The target is the curli assembly protein CsgC from Alcaligenaceae.

Target sequence: MFIDGNIQVWLEADKAKDNIITPYIRSPVQQTLQYRVRATKEGSHGRSEISQSGTITTQAQQAMALGTMSMNIAPTDTCRIELSLAEGGVFFAMYLLDCPR

Starting binder sequence: ELRVIFEDLDSLVEAVEIERTRPVGPPEIEARPEEGTVRIRTAADAEPVRATIRVRYRDADGEVVARFETLALPGQEVTATWRFERR

Predicted structure:
């Protein structure tokens, strides 16, 4: 079953540590998705990228955490977080998420 | 040599691939991008595998610290990657 535009994604950050991110997803139905979370920072010392990919099976209307990641990010670094989703190996969505500051 | 440290209380880690080479030796003129990949795959009949992956790279200009917390379900694969490009 395909649910267009009804998947919600967001980030939660650990308030005790500013650089820890946990992406969450909520789908109206149970479905199996492939995900990739990519975080990139760039500053005066260079560019760093980390990513995590895997498979998750959603439950209807249930918020589910994807993998947690962190990287030391200086206040002057630029930061970009992208979440990509695929179903059955077919890419269908990409979300640009705000870095926690 | 970079070591990936896994924390797994309830699971068997079946495969770990670490591809990281740090240039070492007297006078390094140019640093190459630092990068690596960890793949965690579980057998279809195994319990889920939880892993904590910690990556630390330090050079004269600073330090990059990254951490992943992953969960690989039975019969599935989770991949964590990093790439550090220094100036």
């Amino acid at each position: 079953m395909f649910i267009d535009g009804n998947i919600q994604v967001w980030l939660e950050a650990d308030k005790a540590k500013d650089n820890i991110i946990t992406p969450y997803i909520r789908s109206p139905v149970q479905q199996t998705l492939q995900y990739r979370v990519r975080a990139t920072k760039e500053g005066s010392h260079g560019r760093s990228e980390i990513s995590q990919s895997g498979t998750i099976t959603t439950q209807a209307q249930q918020a589910m955490a994807l993998g947690t990641m962190s990287m030391n990010i200086a206040p002057t670094d630029t930061c970009r977080i992208e979440l990509s989703l695929a179903e059955g190996g077919v890419f269908f969505a990409m979300y640009l998420l705000d870095c926690p500051r | 040599e970079l070591r990936v440290i896994f924390e797994d209380l309830d699971s068997l880690v079946e495969a770990v691939e670490i591809e990281r080479t740090r240039p070492v030796g007297p006078p390094e003129i140019e640093a190459r991008p630092e990068e690596g990949t960890v793949r965690i795959r579980t057998a279809a009949d195994a319990e889920p595998v939880r892993a904590t992956i910690r990556v630390r790279y330090r050079d004269a200009d600073g330090e990059v610290v990254a951490r992943f917390e992953t969960l690989a379900l039975p019969g599935q694969e989770v991949t964590a990657t990093w790439r550090f490009e220094r100036r």

All structures and changes in binding described here are computed predictions, and none has been checked by measurement.

## Candidate 1

V78L with R83S, both in binder strand 7, is strongly disfavored by the calculation. Leu78 still rests against target Gln52, and Ser83 keeps the backbone pairing with target Glu49, but binder Val65 loses its hydrogen bonds to target Asn72. The local contacts do not explain so large a penalty.

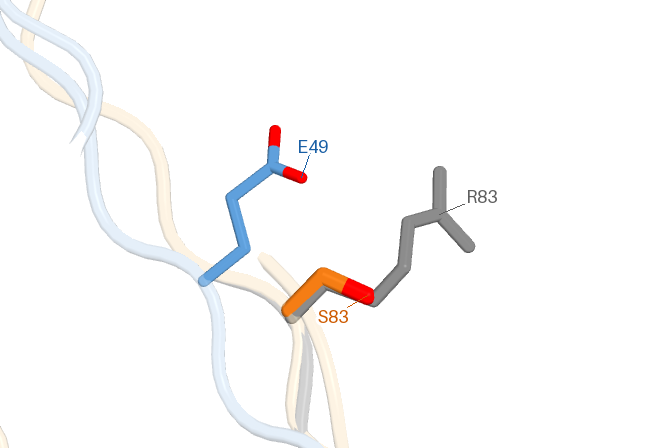
R83S beside Glu49, with the old side chain gray, the new one orange and target residues blue. Each close-up shows one of several predicted models, with close polar atoms joined by dashes; some don't hold up in repeat predictions, and the text doesn't count them.

## Candidate 2

E85R, farther along strand 7, outperforms the starting design in silico and becomes the incumbent. Glu85 offered only backbone pairing with target Arg47. Arginine preserves this, adds a backbone hydrogen bond to target Ser48 and lies against target His45. With a positive neighbor in Arg47, reach probably matters more than charge.

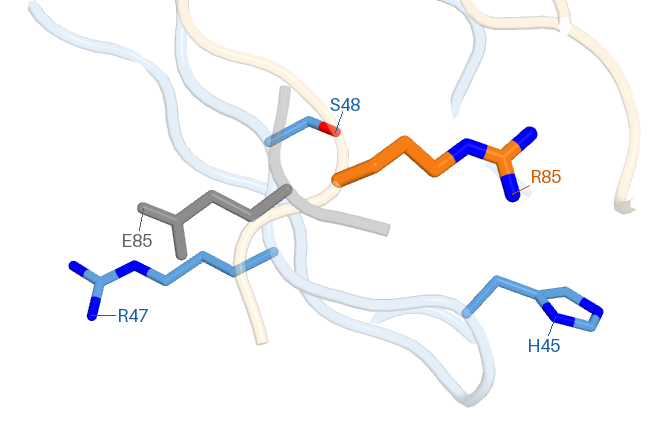
E85R with target His45, Arg47 and Ser48.

## Candidate 3

V64I and A66N, in strand 6, are predicted to destabilize the complex severely. The binder docks differently: position 64 leaves target Met71 for His45, and Asn66 hydrogen-bonds to target Lys41 and Ser48, whereas alanine only grazed Ile50, Ser70 and Met71. The new bonds apparently cannot compensate for the original arrangement.

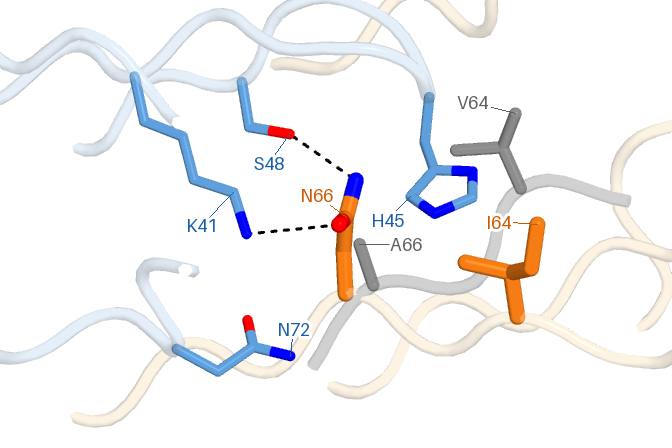
A66N and V64I with target Lys41, His45, Ser48 and Asn72, the old binder overlaid on the new pose.

## Candidate 4

With R83I alone, the binder is far less likely to bind, by the model. The pose changes, and the backbone at position 83 pairs with target Arg47 instead of Glu49. Isoleucine generally suits strands, but arginine may help set the register by complementing the acidic Glu49.

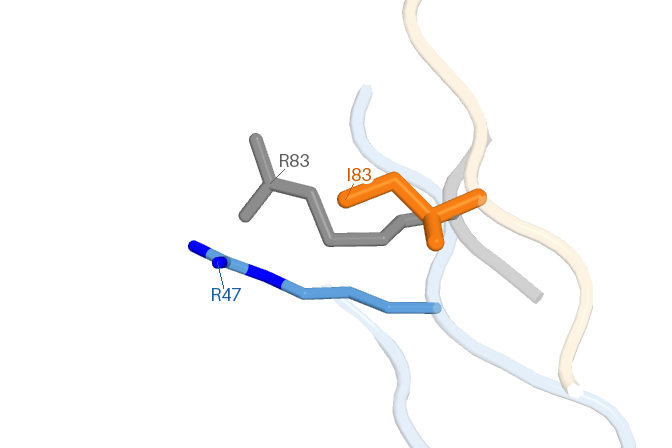
R83I with target Arg47, the old binder overlaid on the new pose.

## Candidate 5

V78H, T79V and W82F together underperform badly in silico. In the incumbent, Thr79 pairs with the backbone of target Ser53, while its strand 7 neighbors Val78 and Trp82 make only glancing contact. The candidate yields no reliable docking geometry, so the cause remains unclear.

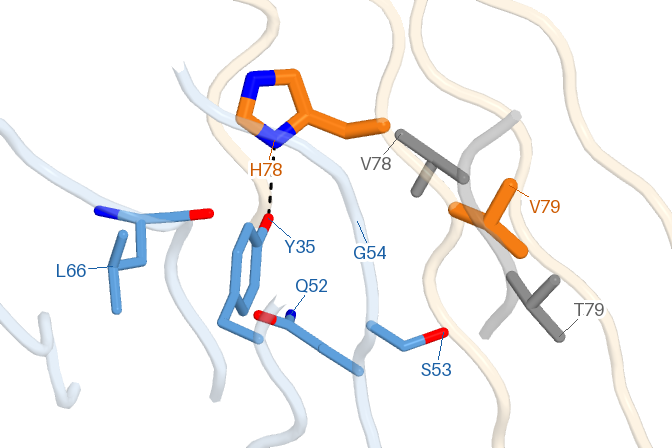
V78H and T79V with target Tyr35, Gln52, Ser53, Gly54 and Leu66.

## Candidate 6

The calculation favors the combination of L2A, V64N and A80N, which becomes the incumbent. Position 2, in strand 1, has no persistent target contact before or after. Position 64 moves from target Met71 to Asn72, and Asn80 in strand 7 hydrogen-bonds to target Gln52, which alanine only brushed. Amides suit these polar partners, although no substitution can be credited separately.

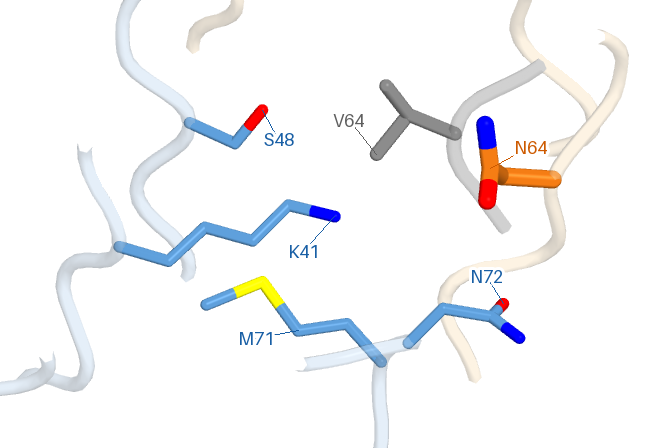
V64N with target Lys41, Ser48, Met71 and Asn72.

## Candidate 7

R67W, F68S and T79Q make binding much less likely in the model. Gln79 retains the pairing with target Ser53, but strand 6 is displaced. Trp67 meets target His45 where arginine paired with Ser70, and Ser68 gives up phenylalanine's packing against target Ile50 and Met69. Uncovering this hydrophobic patch plausibly contributes to the shifted pose.

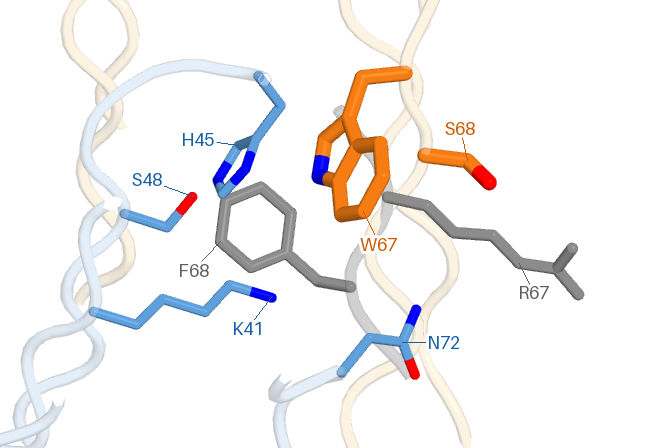
R67W and F68S with target Lys41, His45, Ser48 and Asn72, the old binder overlaid on the new pose.

## Candidate 8

W82G with R87Q is heavily disfavored by the calculation, and no dependable pose emerges. The terminal Arg87 had paired with the backbone of target His45. Trp82 had little contact with the target, but replacing it with flexible glycine may weaken strand 7 or the binder's own fold.

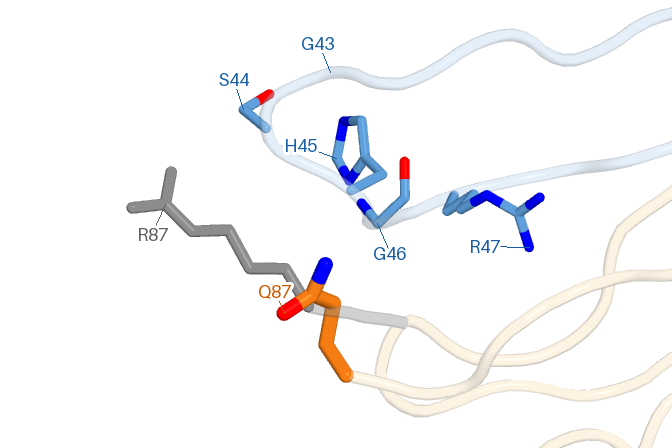
R87Q with target Gly43, Ser44, His45, Gly46 and Arg47.

## Candidate 9

E77D with R87N performs about as well as the incumbent in silico and is not retained. Position 77, in strand 7, stays at the fringe of the interface. Asn87 keeps the pairing with target His45, packs against it and hydrogen-bonds to the backbone of target Gly43 and Ser44. Arginine thus seems dispensable here, and extra contacts need not bring a gain.

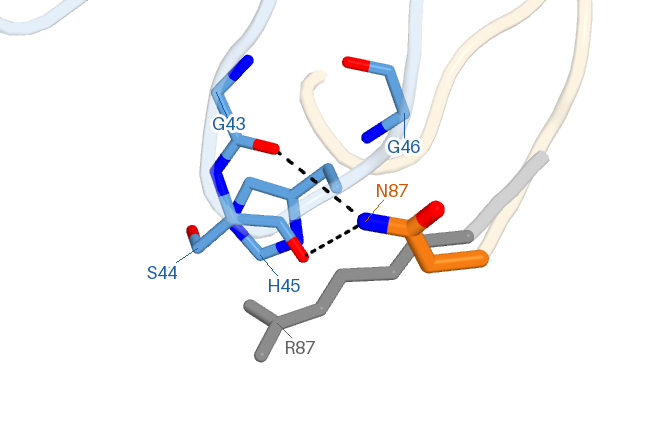
R87N with target Gly43, Ser44, His45 and Gly46.

## Candidate 10

A large destabilization is predicted for V78L, N80H and R85H together. Leu78 loses valine's packing on target Gln52, and His80 merely rests against that residue where asparagine formed a hydrogen bond. His85 keeps the pairing with target Arg47 and relieves the proximity of like charges. Poorer engagement of Gln52 may outweigh that relief.

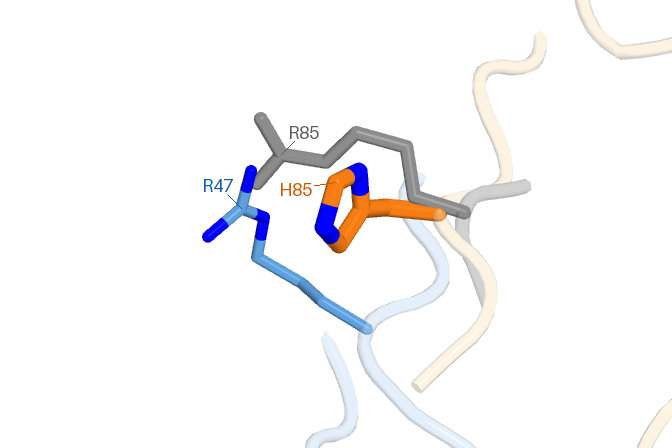
R85H with target Arg47.

## Candidate 11

A66N with N80Q underperforms by a wide margin in silico, giving no trustworthy pose. Glutamine lengthens the side chain that bonded to target Gln52, while asparagine puts a larger, polar group near target Ile50 and Met71. A66N also appeared in candidate 3, which casts suspicion on it without isolating its effect.

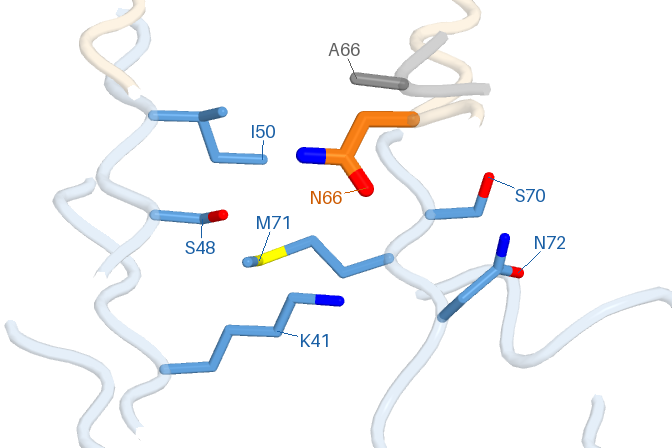
A66N with target Lys41, Ser48, Ile50, Ser70, Met71 and Asn72.

## Candidate 12

D59Y with T70A is predicted to stabilize the complex, and this candidate becomes the incumbent. In the loop before strand 6, Asp59 touched target His45 and formed a salt bridge with Lys41. Tyr59 gives up that bridge, packs against His45 and Gly46, and hydrogen-bonds to Ser48 and the Arg47 backbone. In strand 6, Ala70 loses threonine's hydrogen bond to target Gln52. Tyrosine's ring and hydroxyl are the likelier source of the gain, though neither substitution is tested alone.

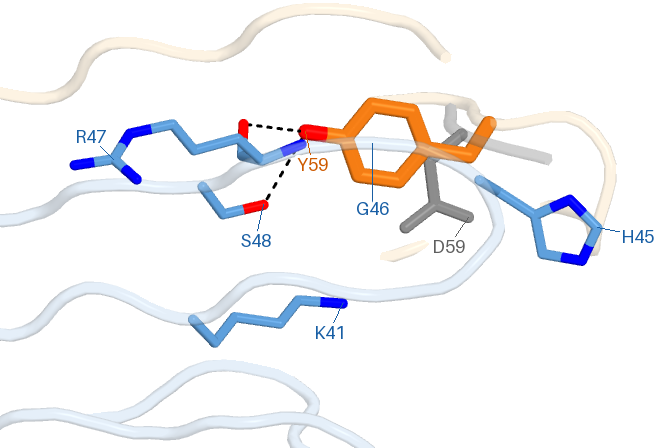
D59Y with target Lys41, His45, Gly46, Arg47 and Ser48.

## Candidate 13

T79S leaves predicted stability essentially unchanged, so the incumbent stays. Serine pairs with target Ser53 just as threonine does. Because this contact runs through the backbone, the missing methyl group appears to matter little.

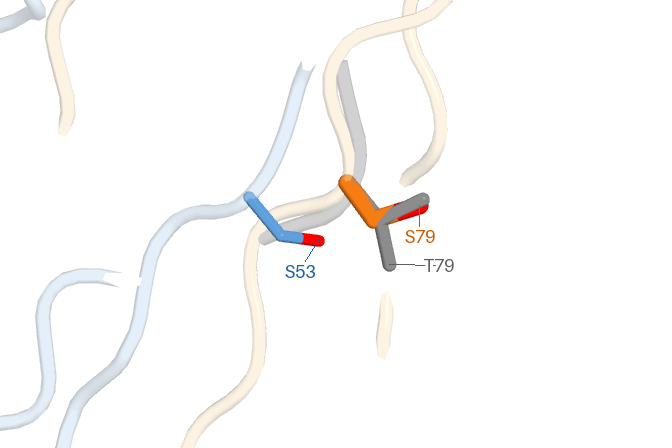
T79S with target Ser53.

## Candidate 14

The calculation strongly disfavors T79L, F84N and R87H in combination. Leu79 preserves the pairing with target Ser53, but His87 lets go of target His45. In strand 7, Asn84 trades phenylalanine's packing on target Ser48 and Ile50 for a hydrogen bond to Ser48. An amide is probably poor cover for Ile50, and binder Tyr59 also loses its hydrogen bonds.

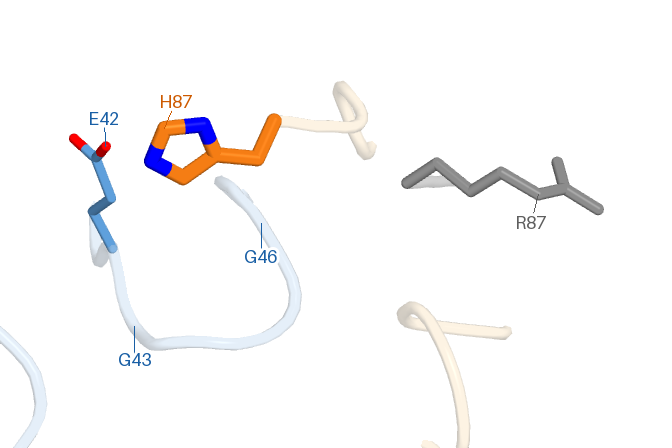
R87H with target Glu42, Gly43 and Gly46, the old binder overlaid on the new pose.

## Candidate 15

A66G alone makes the design far less likely to bind, by the model. Locally, only a light touch on target Met71 disappears, yet binder Tyr59 loses its hold on target His45, Gly46 and Arg47. Glycine may loosen strand 6 and the preceding loop. Together with the asparagine variants, this suggests that position 66 needs a small side chain that still supports a strand.

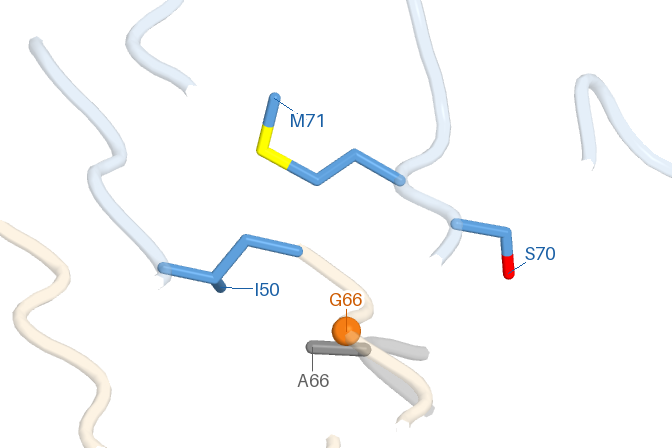
A66G with target Ile50, Ser70 and Met71.

## Candidate 16

Y57K with R67I underperforms the incumbent in silico. Ile67 maintains the backbone pairing with target Ser70. In strand 5, Lys57 loses tyrosine's slight contacts with target Ser48, Met71 and Asn72, and nearby binder Tyr59 loses its hydrogen bonds. Tyr57 may therefore help position that loop.

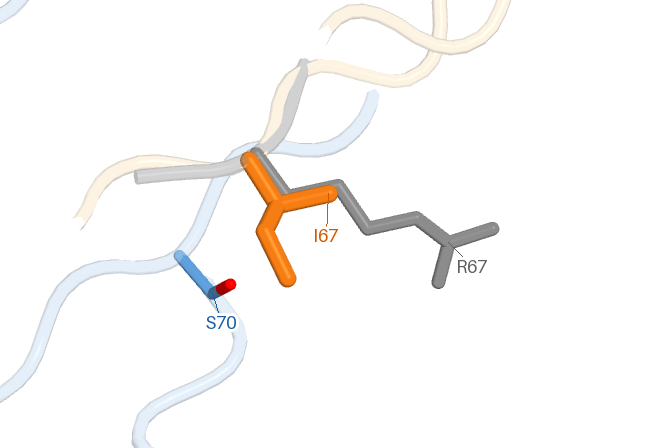
R67I with target Ser70.

## Candidate 17

Y57V with N80P is predicted to destabilize the complex greatly. Val57 makes no lasting target contact, and binder Tyr59 again loses contacts. Pro80 cannot reproduce asparagine's hydrogen bond to target Gln52 and, lacking a backbone NH, may also distort strand 7.

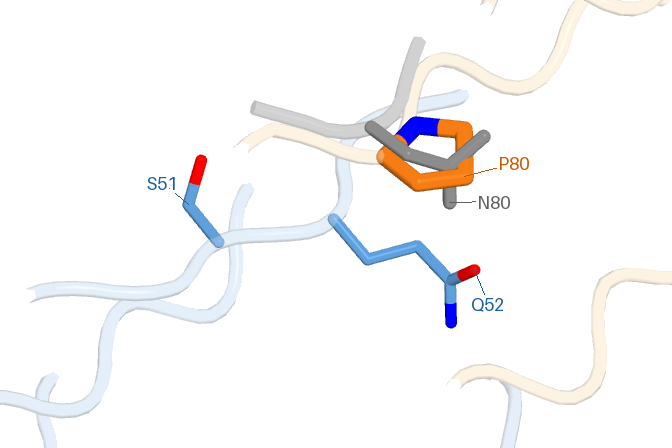
N80P with target Ser51 and Gln52.

## What the predictions favor

The best design is candidate 12, which carries L2A, D59Y, V64N, T70A, A80N and E85R. It far outperforms the starting design in silico, and its interface is predicted with confidence.

Final binder sequence: EARVIFEDLDSLVEAVEIERTRPVGPPEIEARPEEGTVRIRTAADAEPVRATIRVRYRYADGENVARFEALALPGQEVTNTWRFRRR

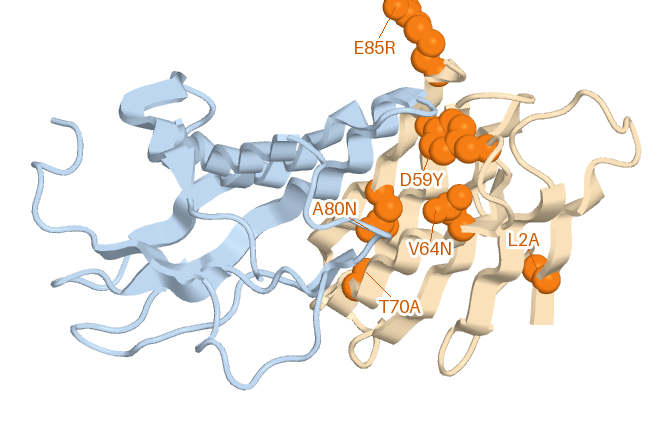
The final complex, with the target pale blue, the binder pale orange and the substituted side chains as orange spheres.

The predictions favor a binder that pairs backbones with the target along both of its interface strands. Binder residues 79, 81, 83, 85 and 87 meet target Ser53, Ser51, Glu49, Arg47 and His45, while 67 and 69 meet Ser70 and Thr68. Serine serves as well as threonine at 79, and asparagine appears acceptable at 87. Arginine is preferred over glutamate at 85 and over isoleucine at 83, where it forms a salt bridge with Glu49 in the final model.

Among the other side chains, the calculations favor designs with aromatic Phe68 and Phe84 covering target Ile50, compact Val78 and polar Asn80 at target Gln52, Asn64 beside target Asn72, and Tyr59 along the target's His45 to Ser48 segment. Most of these preferences are inferred from combined substitutions.

The clearest changes to avoid are glycine at 66 and isoleucine at 83, each strongly disfavored alone. Less certainly, the predictions argue against asparagine at 66, proline or glycine within strand 7, polar replacements for the phenylalanines, and removal of Tyr57 or Trp82, which may support the binder despite scarcely reaching the target.